The surface that this binder covered on the addiction module antitoxin RelB, a bacterial protein, was formed by a strand near the N-terminus and the helical stretches after it. It offered exposed backbone, aliphatic side chains and a basic flank. The binder, a 93-residue miniprotein, lay against it with its second and third helices.

Target sequence: MGMRYVISLHHIVTTRDIPKLDAFWRHTIRDGIREKLASKPELYGKPLRNTLKGCWGLRVGDYRVIYKIETSSVRIIAVIHRSRGYGEVASRV

Starting binder: SLEEEIRRLIREAERRLRRVRRLIEEASKNPAEKSENWERIYRMAKRFVASRASREGAGAGSSREELEEDVRTLRELVKALDFMIDILEDNLQ

This is the structural model for those sequences.
């Protein structure tokens, strides 16, 4: 197994984004973070542009997981429905 | 009743907070896994639960609307704590 990244969460992800999800999406997103972002975040995600340059996005069904890749960690910035714009995410970066 | 559900949710949240505390302490043994965000989230959640436990003990004449809001926010908190525990445990493996 290759290097695993330590996952951290922005506090708003925990206090706002996650509680809005039903159980299916909470578990599916947790699994995506564990299986894809902790292992190969550059393989499974895509770099973002403009106001979120430096961030990455992973699609999980109808949701996007926005994150930053650091040397040994991945910091989760937001979990948003795909229909939402990125405006409010910028304030978390 | 709503009061019984609130008492149950407080117990559930307190149990999860003890587990989160232990996991944060365990993670702190490795500086790479230490995160100020985990401590911040823990303190916010602990303060919130303590506030609700104090209200319940005082037997305040809460309206039905206030009780329903307490149930909703406590359920959201339990979901958030479960998600945190999953991530923290995964980081330690």
């Amino acid at each position: 197994m290759g290097m695993r990244y330590v996952i951290s969460l922005h506090h708003i992800v925990t206090t706002r984004d996650i509680p809005k999800l039903d159980a299916f999406w909470r578990h599916t997103i947790r699994d995506g973070i564990r299986e894809k972002l902790a292992s190969k975040p550059e393989l499974y995600g895509k770099p973002l542009r403009n106001t979120l340059k430096g961030c990455w996005g992973l699609r999980v069904g109808d949701y996007r997981v926005i994150y930053k890749i650091e040397t040994s960690s991945v910091r989760i910035i937001a979990v948003i429905h795909r229909s939402r714009g990125y405006g409010e995410v910028a304030s978390r970066v | 009743s709503l009061e019984e559900e609130i008492r149950r949710l407080i117990r559930e949240a307190e149990r999860r907070l003890r587990r989160v505390r232990r996991l944060i302490e365990e993670a702190s043994k490795n500086p790479a896994e230490k995160s100020e965000n985990w401590e911040r989230i823990y303190r916010m959640a602990k303060r919130f639960v303590a506030s609700r436990a104090s209200r319940e003990g005082a037997g305040a004449g809460s309206s039905r609307e206030e009780l329903e809001e307490d149930v909703r926010t406590l359920r959201e908190l339990v979901k958030a704590l479960d998600f945190m525990i999953d991530i923290l445990e995964d980081n330690l493996q």

All structures here were computed, and every change in binding is a prediction rather than a measurement. Each design was compared with the parent sequence, meaning the best one up to that point.

## Design 1: D86M

With D86M, predicted binding was greatly enhanced. The aspartate, on helix 3, had formed a salt bridge with target R30. Methionine still lay against R30 and also reached target H27. Meanwhile, binder D90 moved its salt bridge from target R34 to R30, and binder F83 picked up target R26. The flexible nonpolar chain probably improved packing while a neighbor took over the charge pairing. D86M was carried forward.

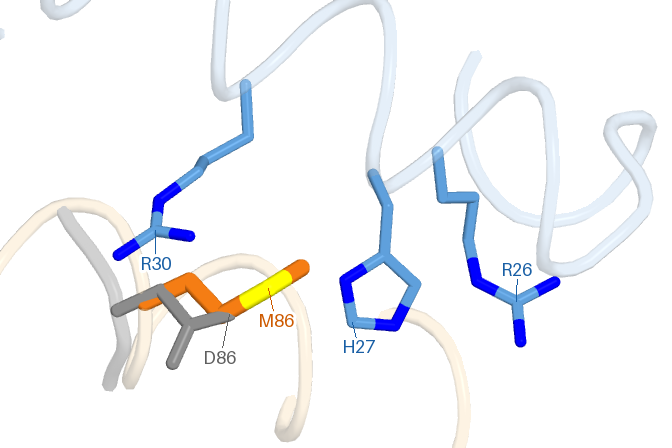
D86M beside target R26, H27 and R30, with the old side chain gray, the new one orange and target residues blue. Dashes in these pictures mark polar contacts in a single prediction; the discussion ignores those that don't recur across predictions.

## Design 2: N30D

For the binder carrying N30D, modelled association was on par with the parent sequence. This loop asparagine had only grazed target V6, and aspartate made no lasting contact, so there was apparently little to lose. The edit was not kept.

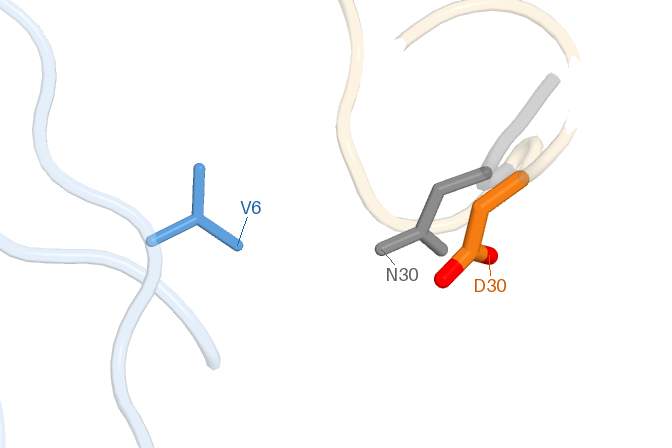
N30D near target V6.

## Design 3: W38L

In the W38L variant, computed binding was about as strong as before. The helix 2 tryptophan had rested on target L9, whereas leucine found no stable partner. That contact evidently contributed little, despite the size of the ring. Tryptophan stayed.

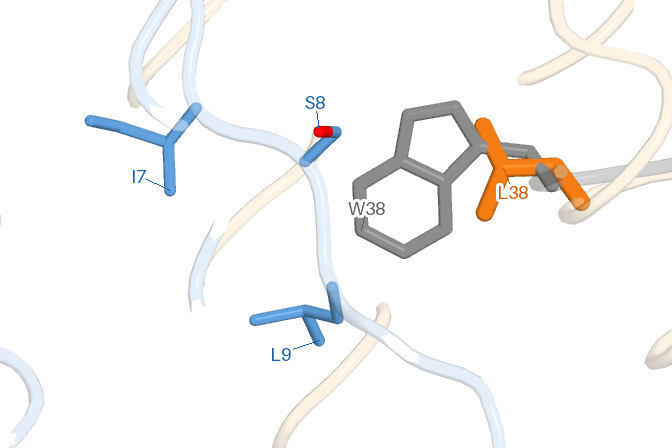
W38L alongside target I7, S8 and L9.

## Design 4: A80F

The A80F variant lost a great deal of predicted affinity and was dropped. The helix 3 alanine had sat against target T14, and with phenylalanine the binder could not be placed reliably. The likely reading is that the helices approached too closely to admit a ring.

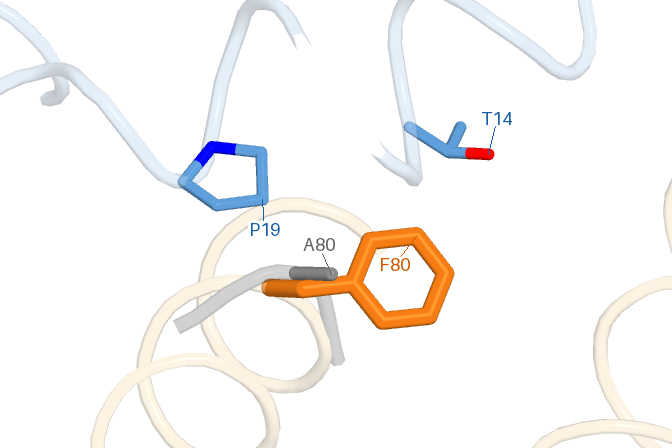
A80F with target T14 and P19.

## Design 5: R7E

The binder carrying R7E roughly matched the parent sequence in predicted binding. Neither side chain engaged the target from this helix 1 position, which presumably explains why reversing the charge mattered so little. Arginine was retained.

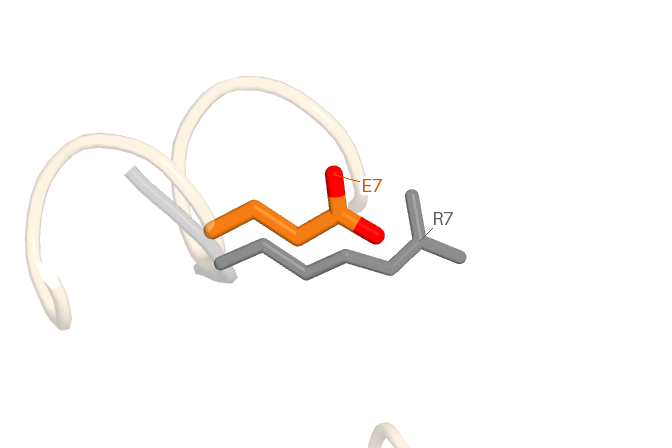
R7E, with no target residue close enough to be drawn.

## Design 6: R40L

With R40L, modelled binding was essentially preserved. The helix 2 arginine had only brushed target H11 in the parent sequence, and leucine put no nonpolar contact in its place. The edit was set aside.

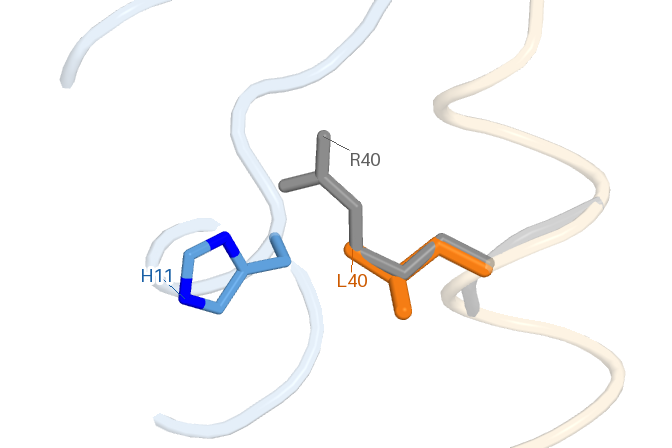
R40L near target H11.

## Design 7: F83Y

For F83Y, predicted association was strongly disfavored relative to the parent sequence. The helix 3 phenylalanine had nestled among target L9, I18, R26 and R30. Tyrosine kept those neighbors and added hydrogen bonds to the backbone of R26 and R30, but binder I87 lost its contact with target I33. Accommodating a hydroxyl in this largely nonpolar pocket may have cost more than the bonds returned. Phenylalanine stayed.

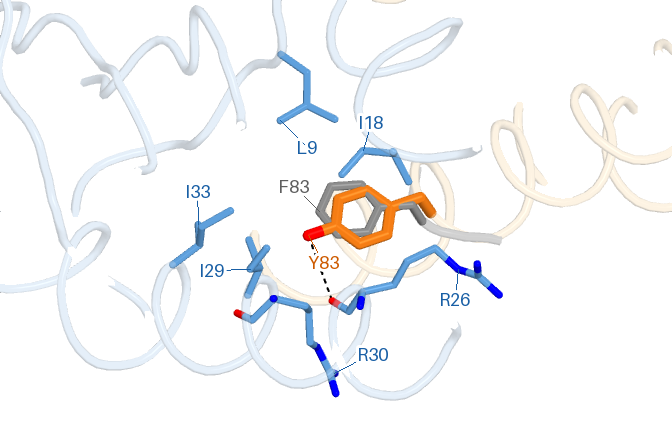
F83Y among target L9, I18, R26, I29, R30 and I33.

## Design 8: N91H

In the N91H variant, computed binding was weaker. The asparagine, near the end of helix 3, had touched target V6 and I7 and hydrogen-bonded to the I7 backbone. Histidine kept the I7 interactions but lost V6. Helix 2 contacts also shifted: binder N37 reached target S8, binder W38 bonded to the target I7 backbone, and binder I41 exchanged target H11 for L9. The ring perhaps fitted the strand less neatly than the amide, and it was not kept.

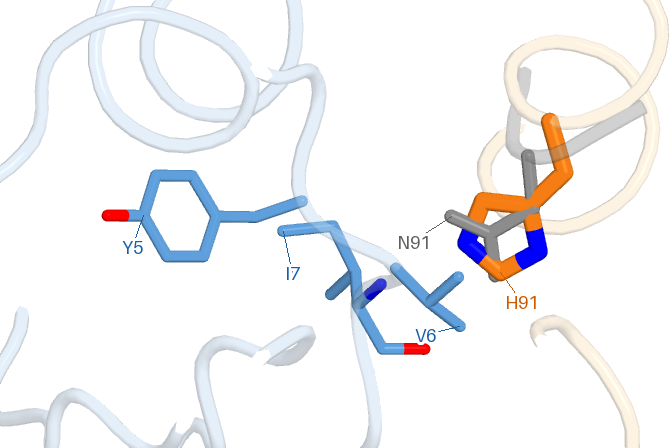
N91H against target Y5, V6 and I7.

## Design 9: E33D

The E33D variant kept about the same predicted affinity. Both acidic side chains leaned on target V6 from a binder loop, suggesting that the extra methylene was dispensable. The parent sequence was unchanged.

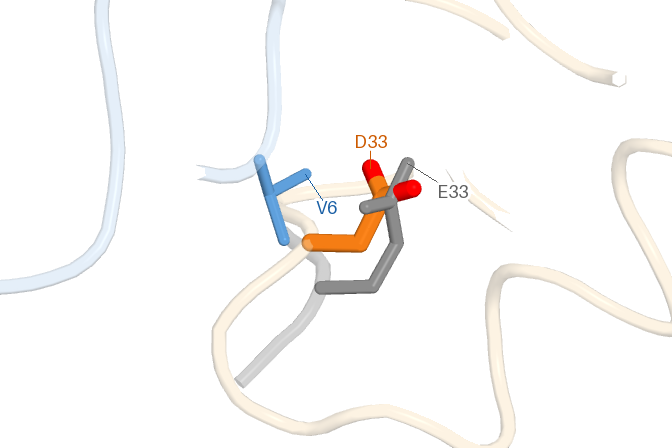
E33D beside target V6.

## Design 10: M86V

The binder carrying M86V underperformed the parent sequence in modelled binding. Valine still touched target R30 but traded H27 for R34. Binder I87 lost target I33, and binder D90 paired with target R4 and R34 instead of R30. A short, branched side chain probably lacked the reach of methionine, which was retained.

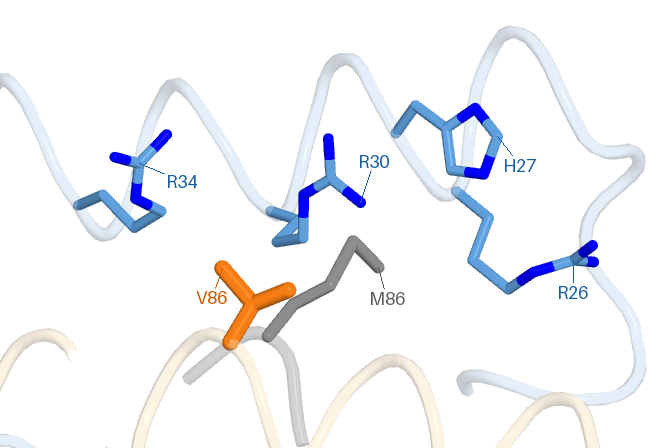
M86V with target R26, H27, R30 and R34.

## Design 11: F83I

With F83I, predicted binding was greatly diminished. The binder adopted a different pose, in which isoleucine met target L52, Y86, V89 and A90 instead of the pocket around target L9 and I18. Isoleucine presumably could not fill the space left by the flat ring well enough to hold the original arrangement. The edit was dropped.

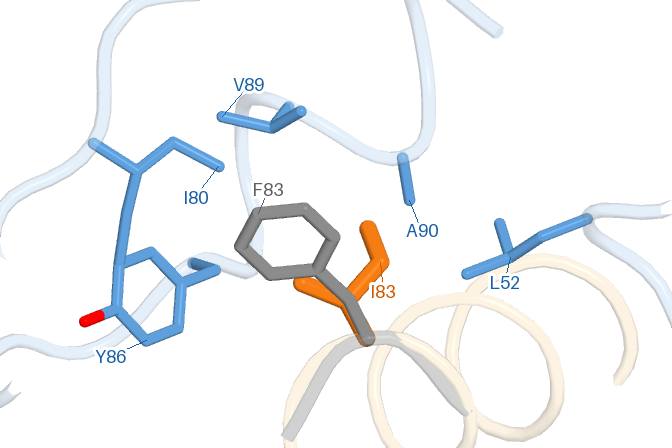
F83I, with the old binder laid onto the new pose, near target L52, I80, Y86, V89 and A90.

## Design 12: M86Y

For M86Y, computed association was strongly disfavored. Tyrosine lay against target R30 and R34 and hydrogen-bonded to D31, but gave up H27. As with valine, binder I87 lost target I33, and binder D90 left target R30 for R4 and R34. Binder F83 also lost target R26. The rigid ring seems to have disturbed more packing than its new bond was worth, and methionine stayed.

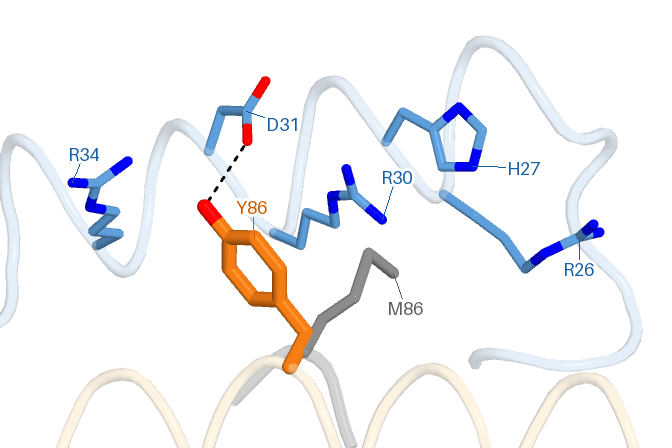
M86Y with target R26, H27, R30, D31 and R34.

## Design 13: A80H

In the A80H variant, predicted binding was far weaker. Where alanine had fitted against target T14, histidine left the complex without a dependable arrangement. Since polar and nonpolar rings fared alike here, size was the probable difficulty. Alanine was retained.

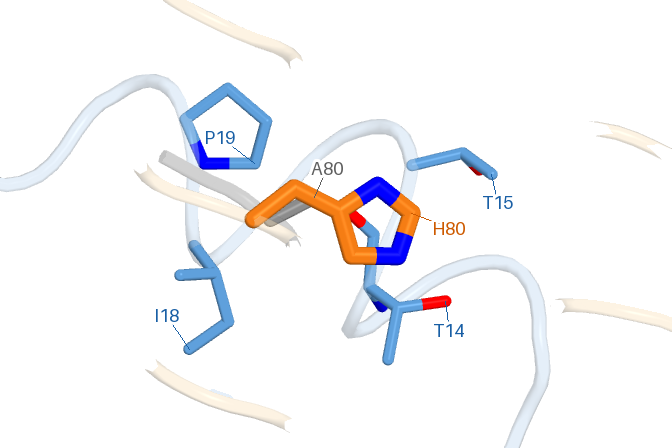
A80H near target T14, T15, I18 and P19.

## Design 14: E76H

The E76H variant roughly held its modelled affinity. Glutamate and histidine both rested on target P19 from helix 3, so that contact did not appear to need a negative charge. The edit was not carried forward.

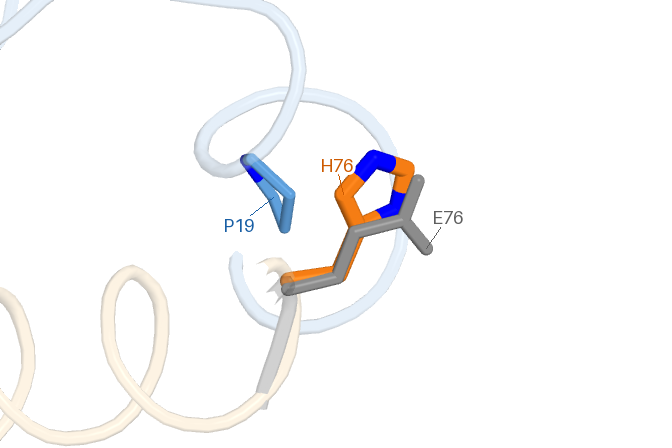
E76H beside target P19.

## Design 15: N30F

The binder carrying N30F was about level with the parent sequence in predicted binding. The glancing contact with target V6 disappeared, and phenylalanine, like aspartate before it, found no steady partner. This loop position seemed peripheral, and asparagine stayed.

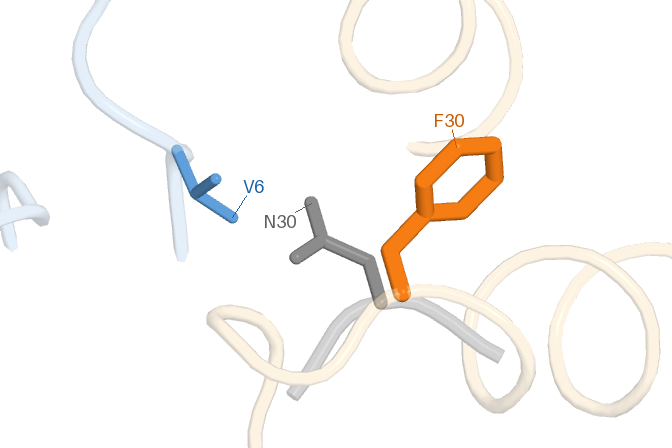
N30F near target V6.

## Design 16: I41V

With I41V, computed binding was enhanced. Isoleucine had contacted target H11 and T14, and the smaller valine kept both and added T15. Binder N37 now lay against target L9 and H10, and its backbone hydrogen-bond partner changed from target L9 to H11. Trimming one carbon may have let helix 2 settle more snugly. I41V joined D86M in the parent sequence.

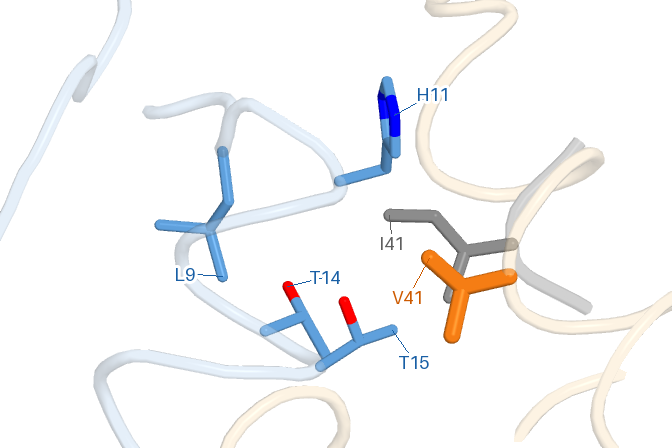
I41V among target L9, H11, T14 and T15.

## Design 17: F83R

For F83R, predicted association was strongly disfavored. Phenylalanine had filled the pocket of target L9, I18, R26 and R30, whereas the arginine variant could not be positioned with confidence. A positive charge would plausibly suit neither the aliphatic residues nor the arginines there. The edit was dropped.

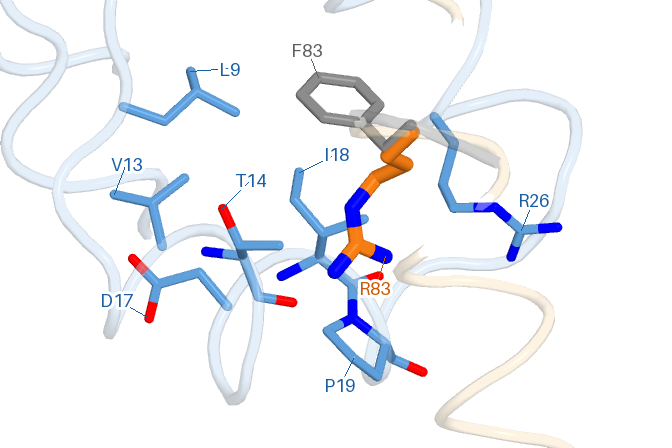
F83R, laid onto the earlier design's pose, with target L9, V13, T14, D17, I18, P19 and R26.

## Design 18: N37D

In the N37D variant, modelled binding was about as strong as in the parent sequence. Aspartate kept the contacts with target L9 and H10 and the hydrogen bonds to the backbone and side chain of H11. It added packing against H11 and a salt bridge with target R75, while binder W38 reached target S8. The contacts alone do not explain why this brought no gain. Asparagine was retained.

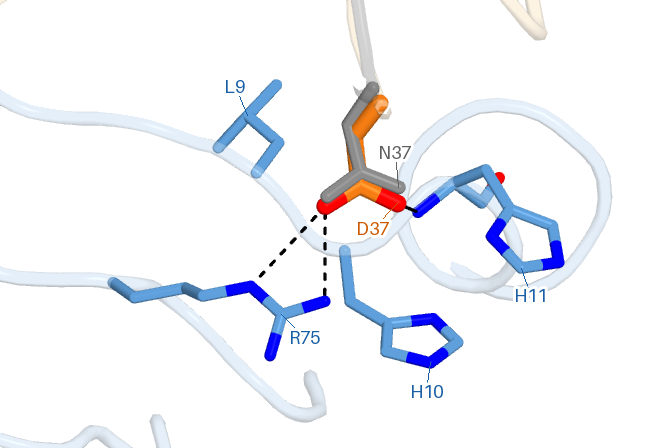
N37D with target L9, H10, H11 and R75.

## What this target wants

The best design overall carried D86M and I41V. It was predicted to bind far better than the starting binder, and its interface was modelled with confidence.

Final binder: SLEEEIRRLIREAERRLRRVRRLIEEASKNPAEKSENWERVYRMAKRFVASRASREGAGAGSSREELEEDVRTLRELVKALDFMIMILEDNLQ

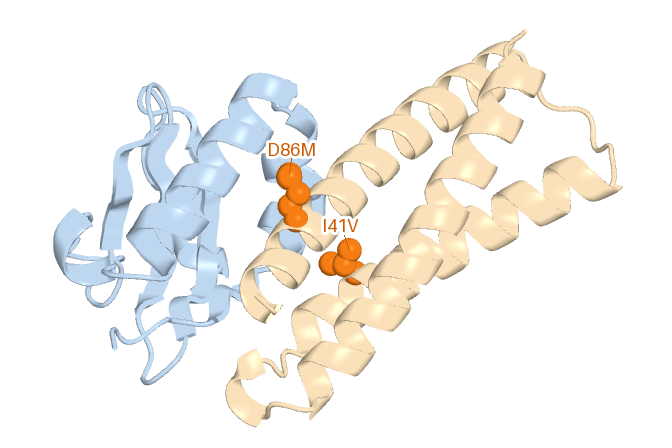
The final complex, with the target pale blue, the binder pale orange and the side chains from D86M and I41V as orange spheres.

The predictions favor a closely fitted nonpolar face on binder helix 3. Position 83 wants phenylalanine in the pocket of target L9, I18, R26 and R30, position 80 a small residue such as alanine against target T14, and position 86 a flexible methionine across target H27 and R30. Binder I87 on target I7 and I33, and binder D90 paired with target R30, accompanied this arrangement, though neither was edited. Asparagine is preferred to histidine at binder position 91, against the target strand, and valine to isoleucine at position 41, against target H11, T14 and T15.

On the binder, the predictions argue against rings at 80, against tyrosine, isoleucine or arginine at 83, and against valine or tyrosine at 86. The edits tried at 7, 30, 33, 37, 38, 40 and 76 made little difference. Extra hydrogen bonds and salt bridges did not by themselves improve predicted binding, which seemed to depend more on the fit of the central side chains.